Shaping a minibinder for an EthD family reductase

The site on this bacterial EthD family reductase combines a helix, a short strand and the loops between them. Hydrophobic side chains lie beside charged ones and exposed backbone, so a binder has to cover the greasy patches while compensating any polar group that it takes away from water. The binder here is a mostly helical protein of 82 residues. All structures and effects on binding are computed predictions, and none is measured.

Target sequence: MGNYTMVVFTSPVEGREDDYNDWYDNQHLGDVIAAAGFDRAERLRLTDIGTPTAGLHRYLALYQVETDDPESAWKGLLAAAGTDAMPMSDAIDLEKSSIGLFETITERRADR

Starting binder: DSEFDIDVDIEELLKDEETMRRILERNLEKILERNPFIAFAFIALKVAIRKKLKEYFKDDKKFKKAMAKVNKVVMKIADELQ

Computed backbone of the complex, before any changes:
């Protein structure tokens, strides 16, 4: 049994940012959760704080699951993507996307 | 278009599973030249094929049946790369 986070960096097609965010927020997150069996998801936007490294995507999605079969989540995502279960918007720039599945190896919380 | 346009003859694609696999693998390699992340390459391939099948088939049942076959072969390729 382990805790996994799927980390997805994506970018909108130029001029399509509102469509991309609407699709992602209102449809895509839920479709990914359902297809892969994730427990929760959140979307993050890069801030200018700290002068971030050049070339980073401005948008990030994190999907989290506790499971003893993380490969099943990956296979579920791949099987559903581009089907009626997970329609893909033409507002996402798939060419500039990156994805990885990370396992939690250490967790520490503030002593409060 | 701005996405991955693939060069696929739908009649050849649907000829048999061996032919379908070779066509899918060839196009996957082309996509990987532009984005080396294999997960997105499979997704991009499926999205591009779905678009071409939808243009080719007016009958929704035929489109869905063809797309289901493509999806099965894509998943076989993905399983063998693991």
């Amino acid at each position: 049994m382990g805790n996994y986070t799927m980390v997805v960096f994506t970018s909108p097609v130029e001029g399509r940012e509102d469509d991309y965010n609407d699709w992602y927020d209102n449809q895509h997150l839920g479709d990914v959760i359902a297809a892969a069996g994730f427990d929760r998801a959140e979307r993050l936007r890069l801030t200018d704080i700290g002068t971030p490294t050049a070339g980073l995507h401005r948008y990030l999605a994190l999907y989290q699951v506790e499971t003893d079969d993380p490969e099943s989540a990956w296979k579920g995502l791949l099987a559903a993507a581009g089907t009626d279960a997970m329609p893909m918007s033409d507002a996402i720039d798939l060419e500039k996307s990156s994805i990885g599945l990370f396992e939690t190896i250490t967790e520490r919380r503030a002593d409060r | 278009d701005s996405e991955f346009d693939i060069d696929v003859d739908i009649e050849e694609l649907l000829k048999d599973e061996e032919t379908m696999r070779r066509i899918l693998e060839r196009n996957l390699e082309k996509i990987l030249e532009r984005n080396p992340f294999i997960a997105f390459a499979f997704i991009a391939l499926k999205v591009a094929i779905r678009k071409k099948l939808k243009e080719y088939f007016k009958d929704d049942k035929k489109f869905k049946k063809a797309m289901a076959k493509v999806n099965k072969v894509v998943m076989k390729i993905a399983d063998e790369l693991q």

Each variant is made from the template, the best design so far, which at first is the starting binder. Substituted residues always belong to the binder.

The first variant has histidine in place of Phe40 and phenylalanine in place of Lys46, both in helix 3. Phe40 rests against the target's Val8, Leu94 and Ser97 through Ile99, while Lys46 hydrogen-bonds to the target backbone at Leu78, Ala79 and Ala81. What the pair does to predicted binding is weaken it. The binder cannot be placed reliably, so its new contacts are unknown. Added polarity in a hydrophobic patch or the loss of a hydrogen-bond donor could be responsible.

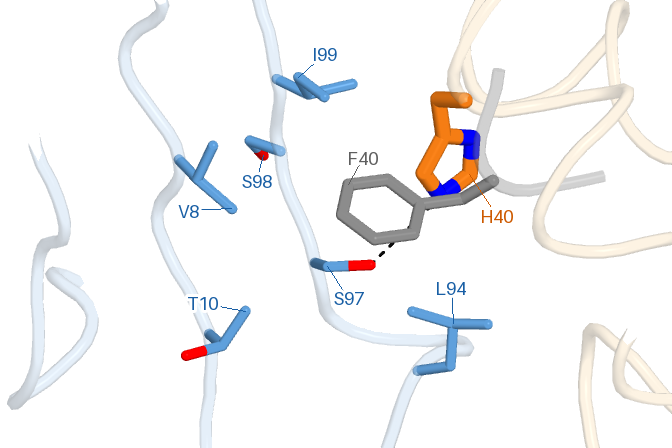
Histidine in place of Phe40 near target Val8, Leu94 and Ile99, with the old side chain gray, the new one orange and target residues blue. Throughout, dashed lines are the polar contacts of just the one model drawn; only those that persist from model to model count as bonds in the text.

Next come glutamate in place of Ile43, which touches target Ala81, and methionine in place of the backbone-binding Lys46. Against the target, this variant is predicted to perform far worse than the template. No trustworthy pose emerges. Burying a carboxylate is generally costly, and methionine cannot donate lysine's hydrogen bonds, so both may contribute.

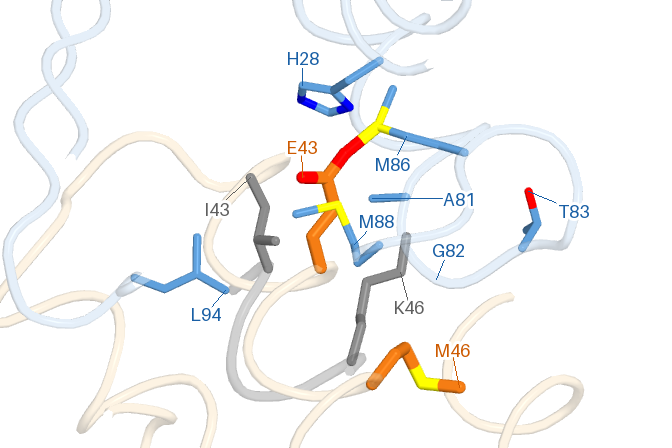
Glutamate in place of Ile43 and methionine in place of Lys46, near target Ala81, Gly82 and Met88.

Consider valine in place of Ile6, a loop residue with no lasting target contact. Relative to the template, predicted affinity is neither raised nor lowered. Valine also stays clear of the target, which probably explains why the missing carbon matters little.

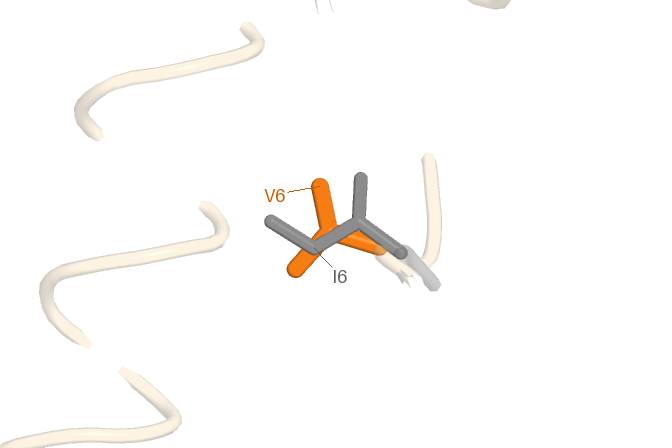
Valine in place of Ile6, with no target residue near enough to draw.

Another variant has tyrosine in place of Arg34 and alanine in place of Met75. Arg34, in helix 2, forms a salt bridge with target Glu95, and Met75, in helix 4, covers target Leu78 and Ala79. Our model suggests that the pair hinders recognition of the target. The pose is uncertain, but tyrosine lacks the charge and alanine the reach to reproduce the old contacts, and either loss might matter.

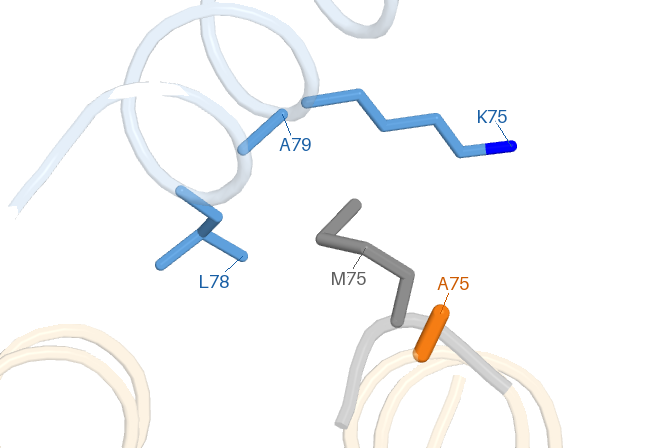
Alanine in place of Met75, near target Lys75, Leu78 and Ala79.

Now take isoleucine alone in place of Phe40, whose ring meets the target's Val8, Leu94 and strand residues Ser97 through Ile99. What this substitution does to predicted binding is strengthen it greatly, and the variant becomes the template. Ile40 touches only target Ser97 and Ile99, so added contact is not the explanation. A compact, branched hydrophobic side chain may simply fit beside the strand better than a ring does.

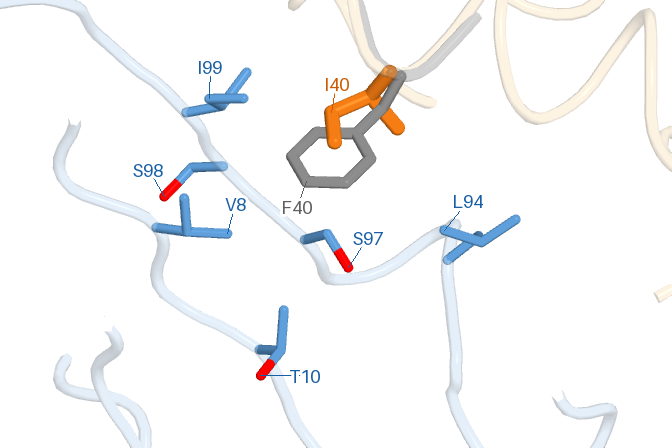
Isoleucine in place of Phe40, near target Leu94, Ser97 and Ile99.

The following variant puts lysine in place of Glu33, off the interface in helix 2, and phenylalanine in place of Ile40, which meets target Ser97 and Ile99. Its modelled performance against the target is far worse than the template's. Lys33 finds no partner, and Phe40 recovers its earlier contacts. Since this undoes a large gain from a single substitution, the ring is the likely cause.

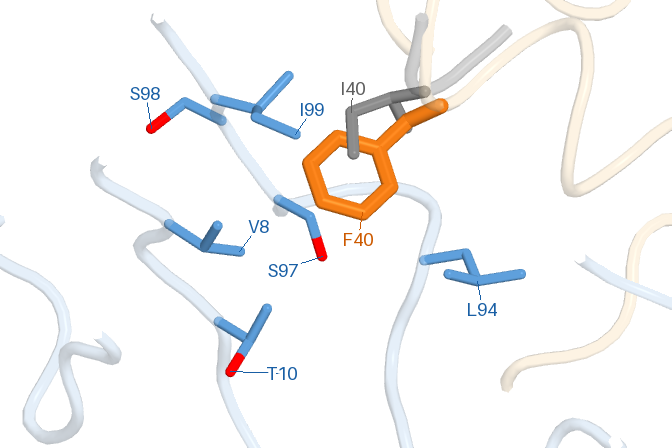
Phenylalanine in place of Ile40, near target Val8, Leu94 and Ile99.

Consider leucine in place of Phe37, a loop residue lying on target Ser98 and Ile99, with asparagine in place of Lys46, which bonds to the backbone at the end of the target helix. Predicted affinity is lowered. Leu37 keeps only Ser98. Asn46 still bonds to target Leu78 and Ala81 and touches Gly82, but misses Ala79. Although some contacts appear elsewhere, binder Asn35 loses its backbone bonds to target Leu94 and Ser97, so disturbed hydrogen bonding is a plausible cause.

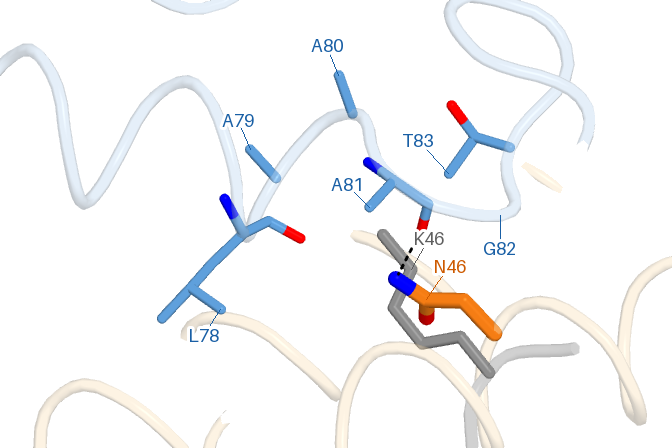
Asparagine in place of Lys46, near target Leu78 through Thr83.

Next is asparagine in place of the same strand-facing Phe37, with leucine in place of Phe42, a helix 3 residue that only grazes target Leu78. Our model suggests that this pair enhances recognition, and both substitutions enter the template. Asn37 hydrogen-bonds to the backbone of target Ile99, while Leu42 has no stable contact. Binder Ile40 adds target Leu94 and Ser98, and binder Asn71 bonds to the backbone of target Ala79. An amide probably suits the exposed strand backbone better than phenylalanine or leucine, though its effect cannot be separated from that of Leu42.

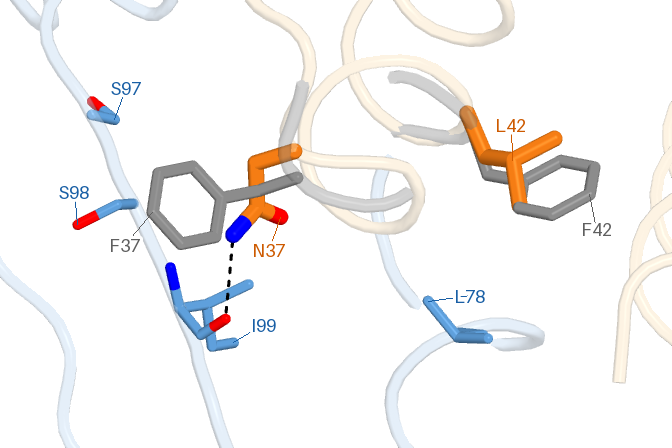
Asparagine in place of Phe37 and leucine in place of Phe42, near target Leu78, Ser98 and Ile99.

Now glycine goes in place of Ala39, which sits against target Trp74 from helix 3, and arginine in place of Lys64, which brushes target Asp84 from helix 4. What they do to predicted binding is leave it about as is, and neither is kept. Gly39 only skims target Trp74, Leu78 and Ile99, and Arg64 remains marginal. Contacts gained by binder Asn37 and Met75 may offset the lost packing.

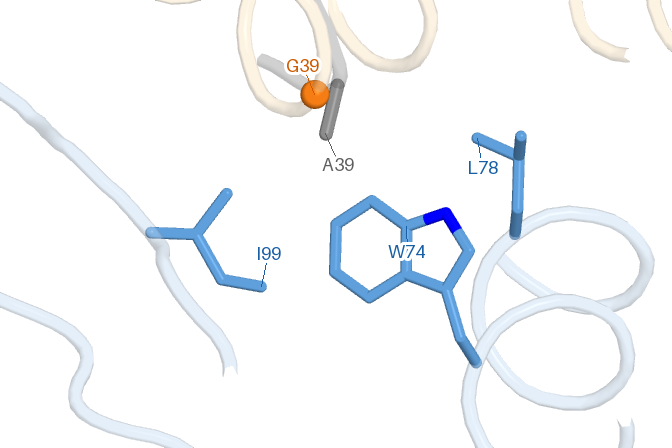
Glycine in place of Ala39, near target Trp74, Leu78 and Ile99.

Another variant has lysine in place of Ala44, which touches target Leu94 from helix 3, and tyrosine in place of Asn71, the helix 4 partner of target Ala79. Against the target, it is predicted to perform far worse than the template. Lys44 gains a salt bridge to target Glu95, and Tyr71 bonds to the backbone of target Gly82 and touches Thr83. However, binder Phe4 leaves target Leu94 and Glu95, and binder Asn35 loses its bond to Leu94. The larger side chains may displace contacts worth more than those they add.

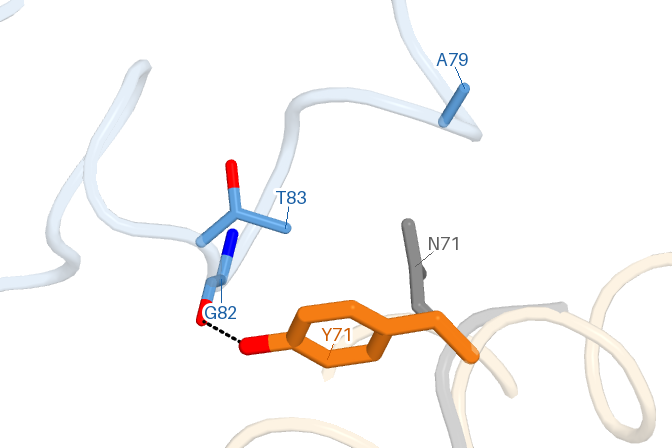
Tyrosine in place of Asn71, near target Ala79, Gly82 and Thr83.

Consider threonine in place of Lys65, a helix 4 residue with no regular target partner. Computed affinity is essentially unchanged, and the template stands. Threonine likewise makes no steady contact, consistent with a position outside the interface.

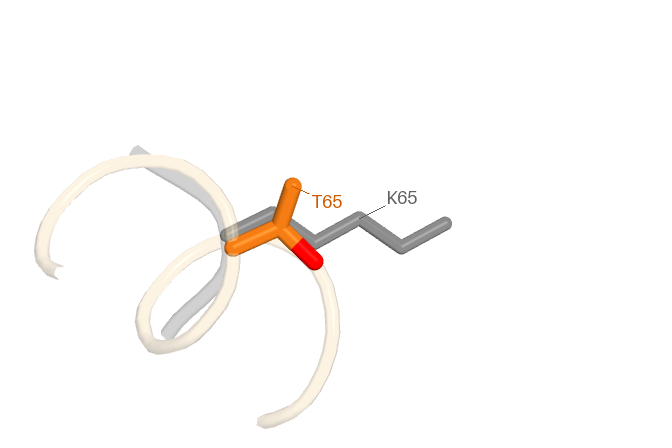
Threonine in place of Lys65, with no target residue close enough to show.

Next come alanine in place of Ser2, a loop residue that grazes target Asp93, and lysine in place of Arg34, the salt-bridge partner of target Glu95. Our model suggests that they do not appreciably affect recognition, and neither is kept. Ala2 lightly meets target Val13, Ile92 and Asp93. Lys34 still lies against Glu95 without the bridge, so that bridge may be dispensable when a long, positive side chain remains.

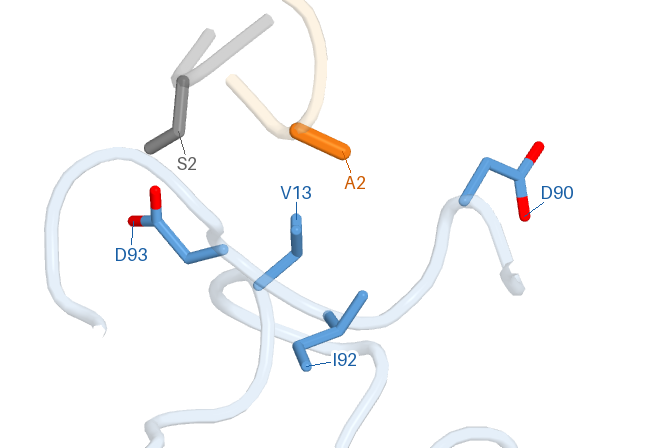
Alanine in place of Ser2 near target Val13, Ile92 and Asp93, with the old binder laid onto the new pose.

Take leucine in place of Glu25, which does not engage the target from its place in helix 2. The predicted effect is to leave binding about as it is, so the template stays. Leucine finds no contact either, and added hydrophobicity presumably earns nothing without target surface to cover.

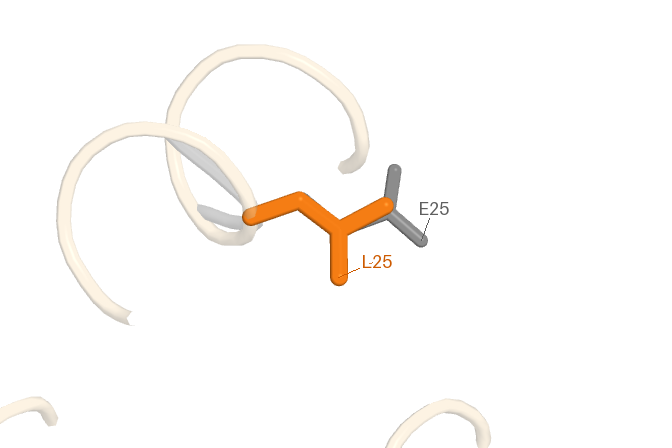
Leucine in place of Glu25, with no target residue within drawing range.

The following variant has leucine in place of Phe4, a loop residue resting on target Leu94 and Glu95, and phenylalanine in place of Ile40, which meets Leu94 and the target strand. In the model it performs far worse than the template. Leu4 keeps only Leu94, while Phe40 again reaches target Val8. The earlier results implicate the ring at position 40, although Leu4 may add to the loss.

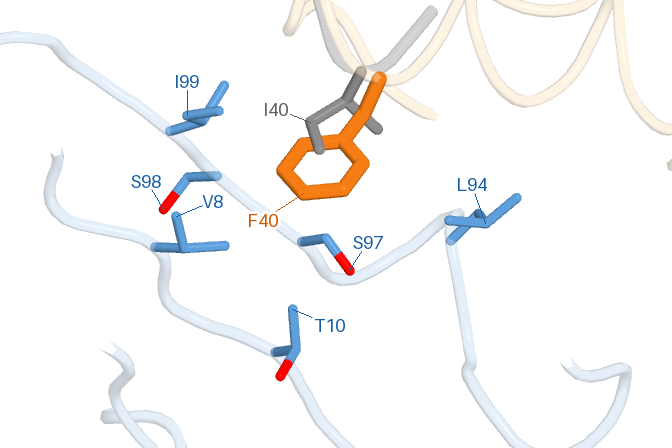
Phenylalanine in place of Ile40, beside target Val8, Leu94 and Ser97 through Ile99.

Consider glycine in place of Ser2, at the fringe near target Asp93, and histidine in place of Arg50, which forms a salt bridge from helix 3 to target Asp84. Predicted affinity is neither raised nor lowered, and the template is retained. Gly2 skims target Asp93 through Glu95, and His50 only brushes target Gly82 and Asp84. The bridge seems to contribute little, perhaps because water competes for both charges.

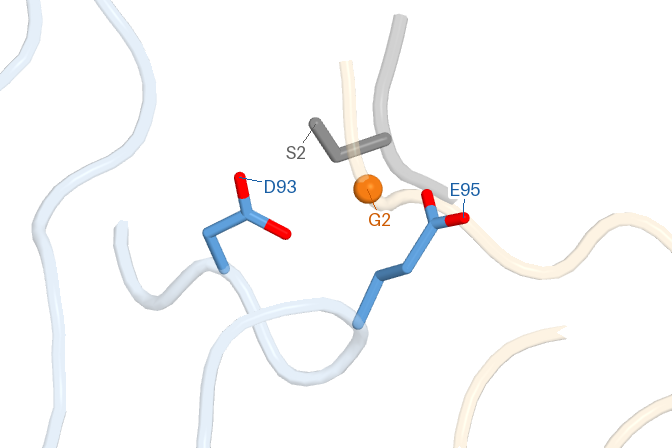
Glycine in place of Ser2, near target Asp93 and Glu95.

Now valine goes in place of the strand-facing Ile40, and glutamine in place of Asp79, which pairs with target Lys75 from helix 4. Our model suggests that recognition is about the same, so neither is adopted. Val40 keeps isoleucine's contacts, Gln79 loses the salt bridge, and binder Asn37 gains a hydrogen bond to target Ser98. This fits a preference for compact, branched side chains at position 40.

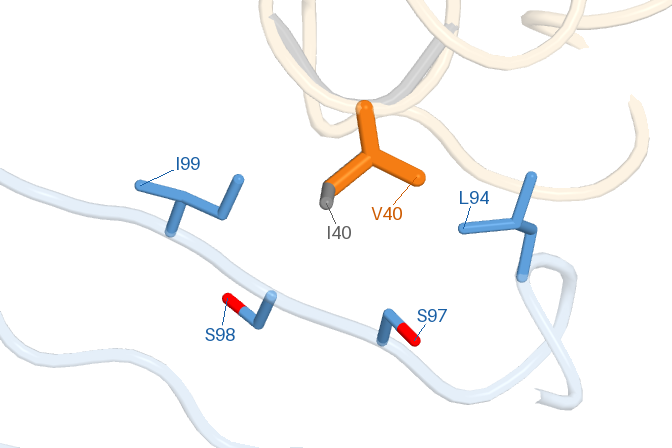
Valine in place of Ile40, near target Leu94 and Ser97 through Ile99.

Another variant changes helix 4, with glutamate in place of Phe63, which has no steady target partner, and phenylalanine in place of Met67, which just reaches target Gly82. What the pair does to predicted binding is strengthen it, and both substitutions are kept. Glu63 stays off the target, while Phe67 lies on target Gly82 and Thr83. Binder Arg50 gains a backbone bond to Gly82 and binder Lys64 a salt bridge to target Asp84, though binder Ile43 leaves target Met88. A flat ring plausibly suits the backbone that glycine leaves exposed, but an indirect contribution from Glu63 cannot be excluded.

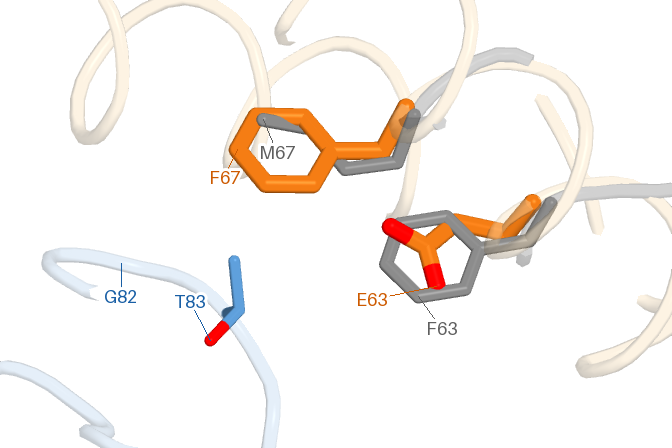
Phenylalanine in place of Met67 and glutamate in place of Phe63, with target Gly82 and Thr83.

That variant is the best overall, with a confidently modelled interface and predicted binding far better than the starting design's. It carries Asn37, Ile40, Leu42, Glu63 and Phe67.

Final binder: DSEFDIDVDIEELLKDEETMRRILERNLEKILERNPNIAIALIALKVAIRKKLKEYFKDDKKEKKAFAKVNKVVMKIADELQ

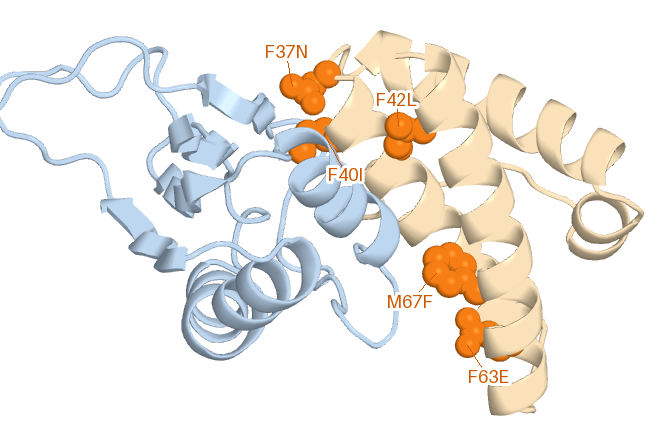
The whole final complex, with the target pale blue, the binder pale orange and side chains that differ from the start as orange spheres.

The predictions most clearly favor a compact, branched hydrophobic residue at binder position 40, isoleucine or probably valine, against target Leu94 and the strand. They also favor side chains that hydrogen-bond to exposed target backbone: binder Asn35 and Asn37 along the strand and its preceding loop, and Lys46 and Asn71 at the end of the target helix. Hydrophobic cover comes from binder Phe4 on target Leu94, Ile43 and Met75 on target Leu78, and Phe67 on the target's Gly82 loop. Support for these positions, apart from 40, rests on modelled contacts and paired substitutions and is less certain.

The predictions disfavor a ring at position 40, and they disfavor the variants that replace Lys46 or put a charge at binder position 43 or 44. Individual salt bridges appear negotiable, and single substitutions away from the interface bring no predicted gain. The favored binder fits closely and satisfies the target's backbone without crowding out its own existing contacts.